Mutating a minibinder against a DUF4183 protein

The target is a DUF4183 domain-containing protein from the Bacillus cereus group.

Target sequence: MIKKWNDCDPKRPLNIIYPSFYRVSNFMYHTIAKEKKYRYTNEDALAEYNSSTILSPHEVSYFNLFVNGVIQPLNTYTINKGELIFLTENFPIIHTPITLQFIIIS

Starting binder sequence: GPSYPSKAAQAFVEFLEASVDRLDEAVREGVTKRQLREVVREIERDAENFFPPQAARQFFDALEIAARKFLARIQ

A model of the two together, with the target as the first chain:
Amino acid sequence: MIKKWNDCDPKRPLNIIYPSFYRVSNFMYHTIAKEKKYRYTNEDALAEYNSSTILSPHEVSYFNLFVNGVIQPLNTYTINKGELIFLTENFPIIHTPITLQFIIIS
Amino acid sequence: GPSYPSKAAQAFVEFLEASVDRLDEAVREGVTKRQLREVVREIERDAENFFPPQAARQFFDALEIAARKFLARIQ
Repeated sequence: MIKKWNDCDPKRPLNIIYPSFYRVSNFMYHTIAKEKKYRYTNEDALAEYNSSTILSPHEVSYFNLFVNGVIQPLNTYTINKGELIFLTENFPIIHTPITLQFIIIS
Repeated sequence: GPSYPSKAAQAFVEFLEASVDRLDEAVREGVTKRQLREVVREIERDAENFFPPQAARQFFDALEIAARKFLARIQ
């Protein structure tokens, strides 16, 4: 059993700040579906939700697109820096929440 | 009305943060390369509930690259 960081046992190795071998950064772009719209940009970000910009797919480890809380298959959209484009035959239903999550594991 | 941020996106981040903690713990305990790969496989199995069938591979690849990168730094 691994003891918590505030363990008072003086014989334990120092519970110093130990740099994580893995760092996870999470950036989320938030927008809402508009009528007949396939292309979303940084100008569509909902600032009230502390939305990030749309990052480049080459600068992150992984990304997810959530449409109404459901992860979308990668072949249904494309991402460039500042740009999200839906590739589906139908555009997302108006007012549907859209979240693009960018994960950096370093 | 719609939930912001997405509950699913937040749940995935919480799962990922817990998974990173498992990997950091394993490295601190001095596990072998084989044992670390076993931890990665367990994380991947637990992750299946977050992804449609074809979306999980990109995540698995990213996790395995991160694990290999940190193993190389230890050596």

All structures and binding effects described here come from computation, not measurement.

The first trial gives the binder tryptophan in place of Pro52 and leucine in place of Ile74. Both positions lie in loops, where the proline touches target Ile71 and the isoleucine touches target Phe21. The pair greatly weakens predicted binding relative to the starting design, which serves as the reference until a variant surpasses it. No reliable pose emerges. Replacing proline frees the backbone, and tryptophan needs far more room, but the leucine may share the blame.

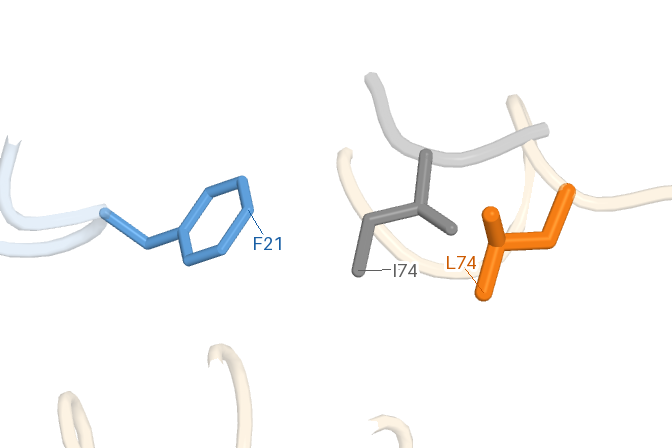
Leucine (orange) in place of binder Ile74 (gray), overlaid on the earlier pose, with target Phe21 in blue. Each close-up shows one of several predicted models, with close polar atoms joined by dashes; the discussion ignores those that don't recur across predictions.

The next trial puts serine in place of Asp24 in the binder's first helix. The aspartate lies against target Ser20 and hydrogen bonds to both that residue and the backbone of target Phe21. Against the reference, this mutation is predicted to leave a much poorer binder. The variant cannot be placed with confidence. Serine is shorter and uncharged, so it probably cannot hold this target loop as a carboxylate does.

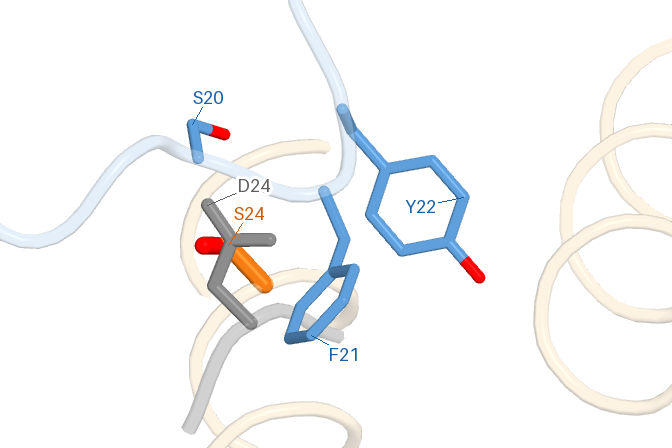
Serine in place of binder Asp24, overlaid on the earlier pose beside target Ser20, Phe21 and Tyr22.

Here histidine in place of Pro5 is examined together with glutamate in place of Asp61, in the binder's first and third helices respectively. Neither original residue has a steady contact with the target. Predicted binding is enhanced, and this variant becomes the reference. In a shifted pose, His5 hydrogen bonds to target His30 and Thr99 and rests against target Pro97, while binder Asp24 gives up its hydrogen bond to target Ser20. Glu61 finds no steady partner, so the histidine looks the likelier contributor, although the trial does not separate the two.

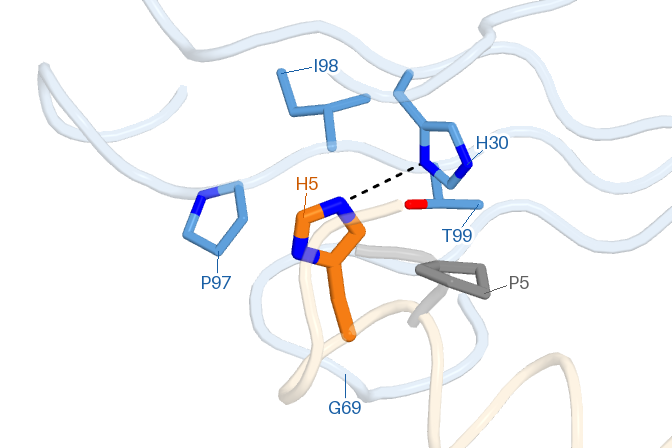
Histidine in place of binder Pro5, shown in the new pose with target His30, Pro97 and Thr99.

Now consider tyrosine in place of Val13, a first-helix residue that sits against Asn26 on a target strand. Should the binder carry this mutation, its affinity is expected to fall steeply. The modelling finds no dependable pose. A plausible reading is that a large ring does not fit where the helix lies close to the strand.

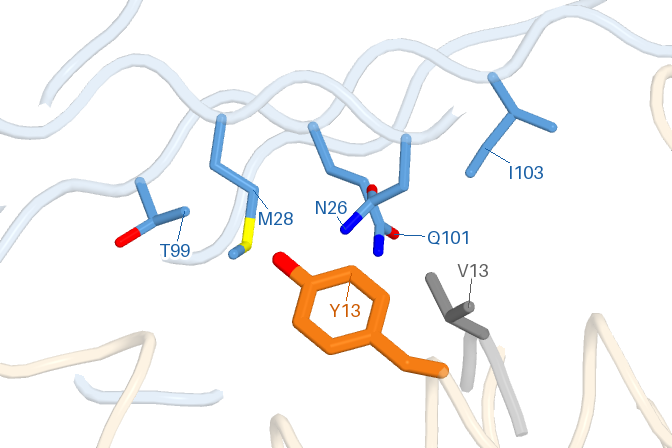
Tyrosine in place of binder Val13, overlaid on the earlier pose near target Asn26, Met28 and Gln101.

The following trial combines aspartate in place of Phe12 with valine in place of Gln58. Both original residues touch target Tyr62, and the glutamine, on the third helix, also reaches target Leu74. Under these mutations, computed affinity moves sharply downward, and no convincing complex forms. Burying a charge where a ring used to sit is likely to be costly, and valine is short and less suited to a helix, so either change could be responsible.

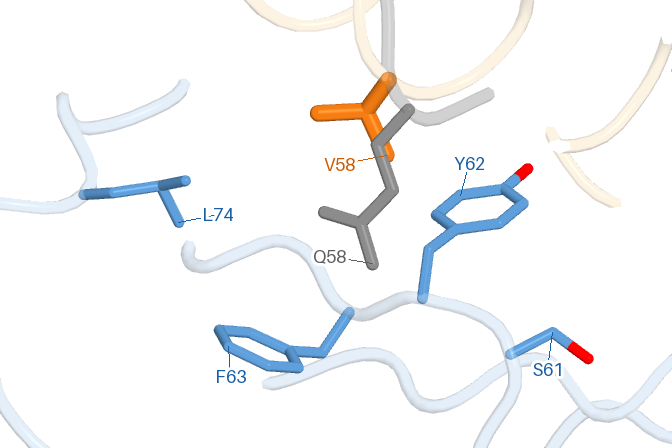
Valine in place of binder Gln58, with target Ser61, Tyr62, Phe63 and Leu74.

Next comes isoleucine in place of Phe51, a binder loop residue that leans on target Ile71. This mutation severely weakens predicted binding and leaves the binder's placement uncertain. Both side chains are hydrophobic, so the difference probably lies in size and shape. The ring might also support the binder's own fold, which its contact with the target cannot tell us.

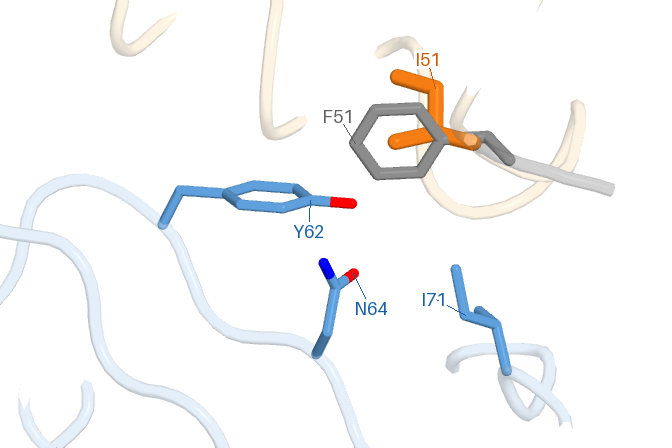
Isoleucine in place of binder Phe51, with target Tyr62, Asn64 and Ile71.

Another trial puts methionine in place of both Phe12 and Val13, which touch target Tyr62 and Asn26 respectively. Against the reference, the result is predicted to be a poorer binder. Met13 keeps the contact with target Asn26 and adds Val24, but Met12 only grazes target Tyr62, Asn64, Ile71 and Gln101. Despite some gains elsewhere, binder Phe51 and Phe59 come away from target Ile71 and Tyr62. A flexible chain may fill the space at position 12 less firmly than a ring, though neither methionine is tested alone.

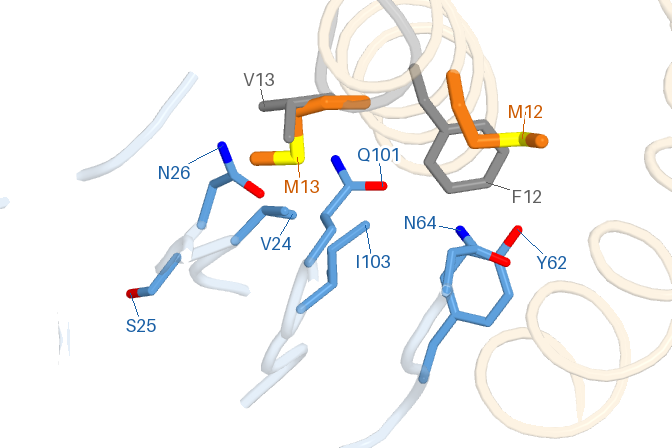
Methionines in place of binder Phe12 and Val13, with target Val24, Asn26, Tyr62, Asn64 and Gln101.

We turn to lysine in place of Glu17, a first-helix residue that lies against target Val24. Modelled binding is greatly diminished by it, and no trustworthy pose is found. A contact with valine does not explain so strong a response. Reversing the charge may disturb electrostatics within the binder or across the interface.

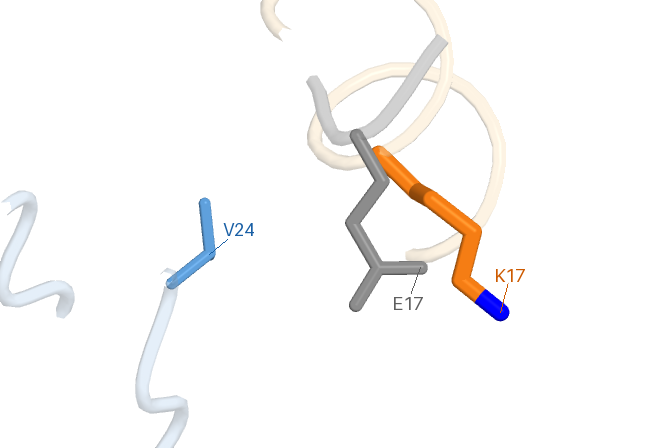
Lysine in place of binder Glu17, overlaid on the earlier pose beside target Val24.

One position earlier in that helix, a trial puts phenylalanine in place of Leu16, which touches target Val24, Tyr62 and Ile103. Should the binder carry this mutation, its predicted affinity will rise substantially. The variant becomes the reference, with His5 and Glu61 retained. The ring lies across target Val24, Ile103 and Ile105, and the pose shifts. Binder Phe12 moves from target Tyr62 to Asn64, Ile71 and Ile103, while binder Phe51 and Pro52 leave target Ile71. The broad, flat ring probably covers the hydrophobic face of these strands better than leucine does.

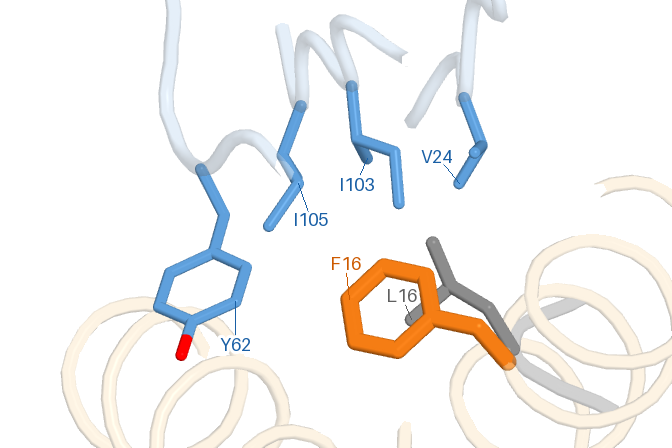
Phenylalanine in place of binder Leu16, with target Val24, Tyr62, Ile103 and Ile105.

Tyrosine in place of Val13 is now tried on this new reference, where the valine still meets target Asn26. Under this mutation, computed affinity moves far downward. The pose changes, the tyrosine has no lasting contact with the target, and binder Ile65 parts from target Ser61. The same result in two backgrounds supports the inference that this position has no good place for a bulky ring.

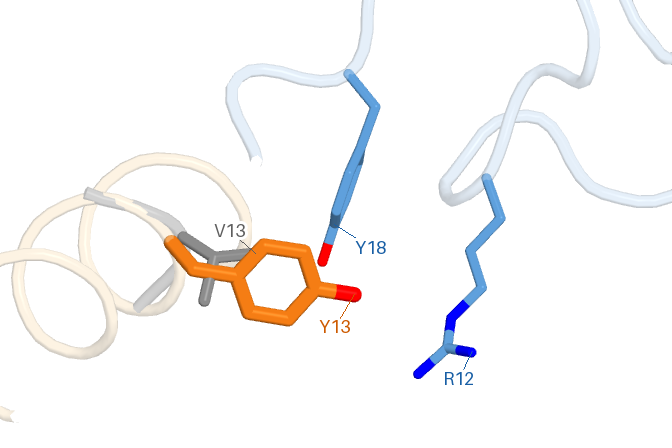
Tyrosine in place of binder Val13, shown in the new pose with target Arg12 and Tyr18.

The next trial pairs tryptophan in place of His5 with serine in place of Phe12. In the current reference the histidine has no steady partner, while the phenylalanine touches target Asn64, Ile71 and Ile103. The pair greatly weakens predicted binding. In an altered pose, Trp5 meets target Leu46, Tyr49 and Pro97, and Ser12 hydrogen bonds to target Asn64, but binder Gln58 loses its hydrogen bonds to target Tyr62 and Asn64. The new contacts apparently do not repay the loss of those bonds and of the ring at position 12.

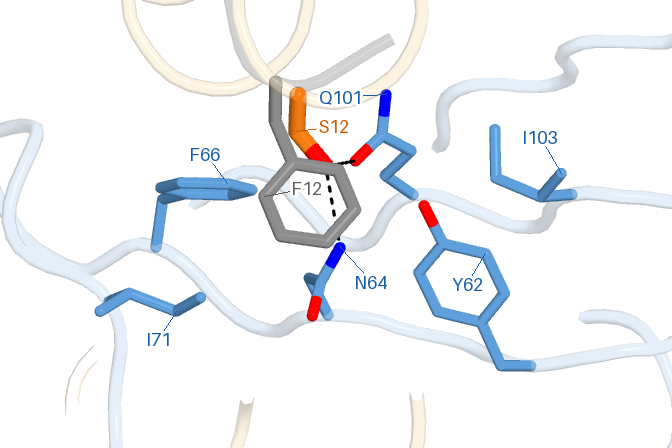
Serine in place of binder Phe12, with target Tyr62, Asn64, Ile71 and Ile103.

On the third helix, a trial introduces arginine in place of Gln58 and lysine in place of Ile65. The glutamine nestles among target Tyr62, Ile71 and Leu74, with a backbone hydrogen bond to Tyr62 and another hydrogen bond to target Asn64. The isoleucine touches target Ser61. Against the reference, the pair is predicted to leave a far poorer binder. Arg58 still bonds to target Asn64 and now bonds to the backbone of target Phe63, but it loses the Ile71 contact, and Lys65 makes no steady contact at all. Long, positively charged side chains may fit this surface less closely, though their separate effects are unknown.

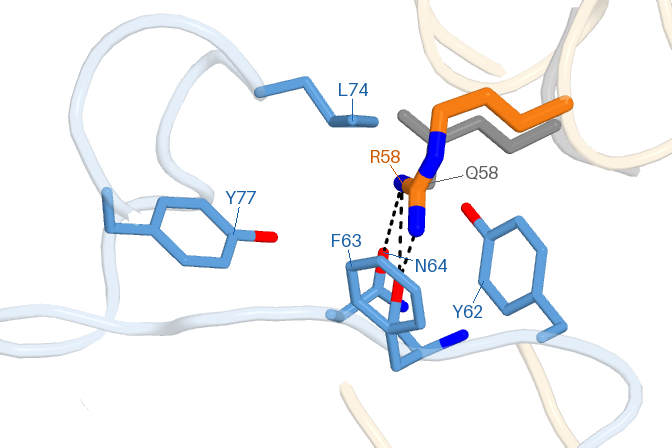
Arginine in place of binder Gln58, shown in the new pose with target Tyr62, Phe63, Asn64 and Leu74.

Here proline in place of His5 and aspartate in place of Glu61 are examined, restoring two starting residues. His5 has no steady contact in the reference, whereas Glu61 touches and hydrogen bonds to target Tyr62. Predicted binding is essentially unaffected, and the reference keeps His5 and Glu61. Pro5 likewise lacks a partner, Asp61 touches target Tyr62 without the hydrogen bond, and binder Gln58 slips off target Leu74. The pair that helped earlier seems to matter little once Phe16 is present, a reminder that the value of a mutation depends on its background.

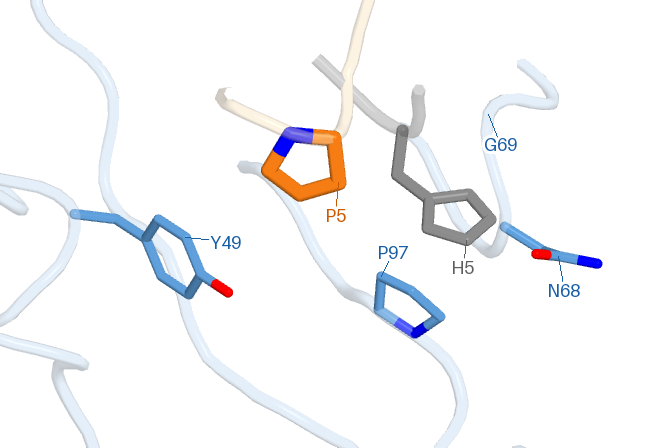
Proline in place of binder His5, with target Tyr49, Asn68, Gly69 and Pro97.

Consider next isoleucine in place of Phe12 with tryptophan in place of Phe70. Phe12 contacts target Asn64, Ile71 and Ile103, and Phe70, on the third helix, rests on target Tyr22. Should the binder carry both, its affinity is expected to fall. The pose moves, Ile12 settles on target Tyr62 instead, and Trp70 only brushes target Tyr22. Binder Phe16 also loses target Val24. Keeping both positions hydrophobic seems insufficient when their shapes change, though we cannot say which matters more.

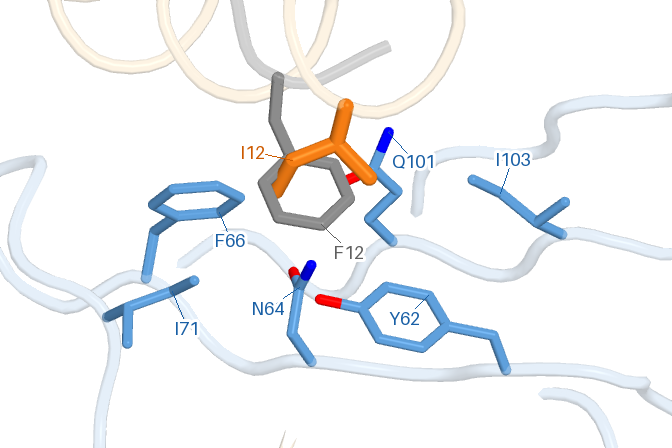
Isoleucine in place of binder Phe12, with target Tyr62, Asn64, Ile71 and Ile103.

Another trial puts phenylalanine in place of Ala9 and asparagine in place of Phe70. The alanine tucks against target Met28 and Phe66 and makes a backbone hydrogen bond to target Gln101, while Phe70 meets target Tyr22. Under these mutations, modelled affinity drops sharply, and the binder has no well-defined position on the target. A ring at position 9 could push the helix off the strands, and asparagine gives up an aromatic contact. Either might account for the result.

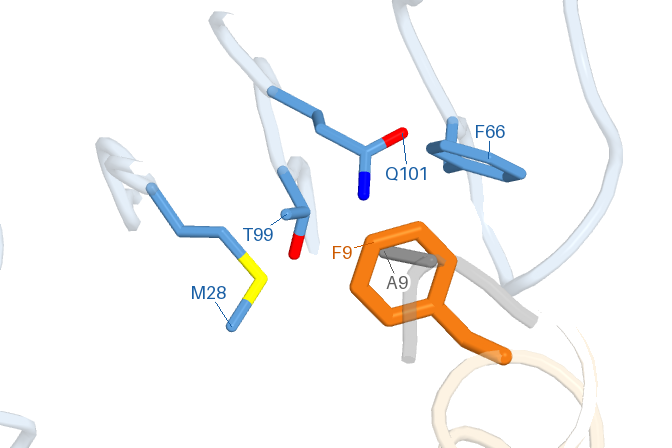
Phenylalanine in place of binder Ala9, overlaid on the earlier pose with target Met28, Phe66, Thr99 and Gln101.

Now take phenylalanine in place of Ala62 and serine in place of Ile65, third-helix residues that touch target Tyr62 and Ser61 respectively. The pair strongly weakens predicted binding. Phe62 reaches target Ser61, Tyr62 and Ile105, but Ser65 holds no steady contact. As the pose shifts, binder Val20 leaves target Val24, and binder Gln54 leaves target Ile71 and Pro73. The ring may gain its contacts by displacing the rest of the binder, and removing the isoleucine may also contribute.

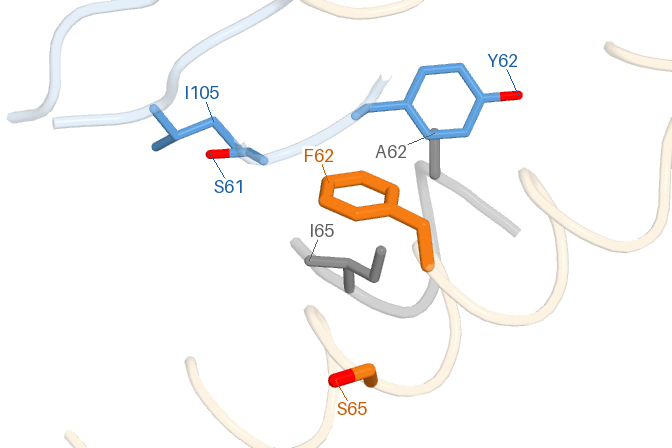
Phenylalanine in place of binder Ala62 and serine in place of binder Ile65, with target Ser61, Tyr62 and Ile105.

The best design overall carries histidine in place of Pro5, phenylalanine in place of Leu16 and glutamate in place of Asp61. It is predicted to bind far better than the starting design, and its interface is modelled with confidence.

Final binder sequence: GPSYHSKAAQAFVEFFEASVDRLDEAVREGVTKRQLREVVREIERDAENFFPPQAARQFFEALEIAARKFLARIQ

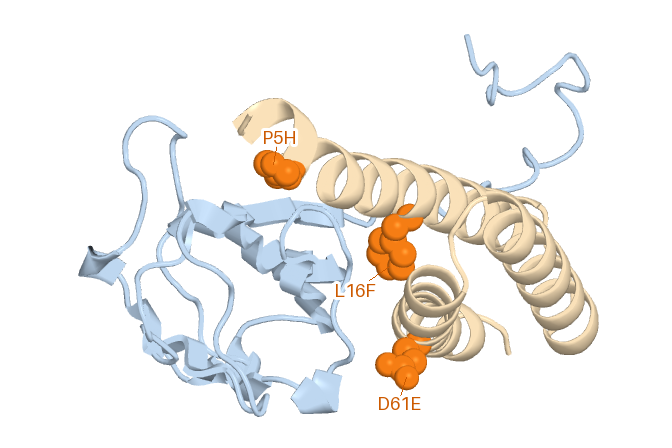
The whole final complex, with the target in pale blue, the binder in pale orange and the side chains that differ from the start as orange spheres.

The predictions favor a binder that lays aromatic rings from its first helix across the target's hydrophobic strands. The clearest case is phenylalanine at binder position 16, over target Val24, Ile103 and Ile105. Phenylalanine also appears preferred at position 12, against target Asn64, Ile71 and Ile103, since every variant lacking it fares worse, although each carries a second mutation. Beside these rings, the favored design keeps compact side chains, with valine at 13 and, on less direct evidence, alanine at 9 and 62.

Around this center, the predictions favor keeping binder Asp24 beside the target loop bearing Ser20 and Tyr22, along with binder Glu17 and Phe51, whose roles the contacts do not fully explain. Paired mutations more tentatively support binder Gln58 for its hydrogen bonds to target Tyr62 and Asn64, binder Ile65 against target Ser61, and binder Phe70 against target Tyr22. Once Phe16 is present, positions 5 and 61 accept either pair tried. The changes to avoid, as far as these predictions go, are large rings where the helices already lie close to the target, polar residues in place of hydrophobic contacts, a shorter side chain at position 24 and a reversed charge at position 17.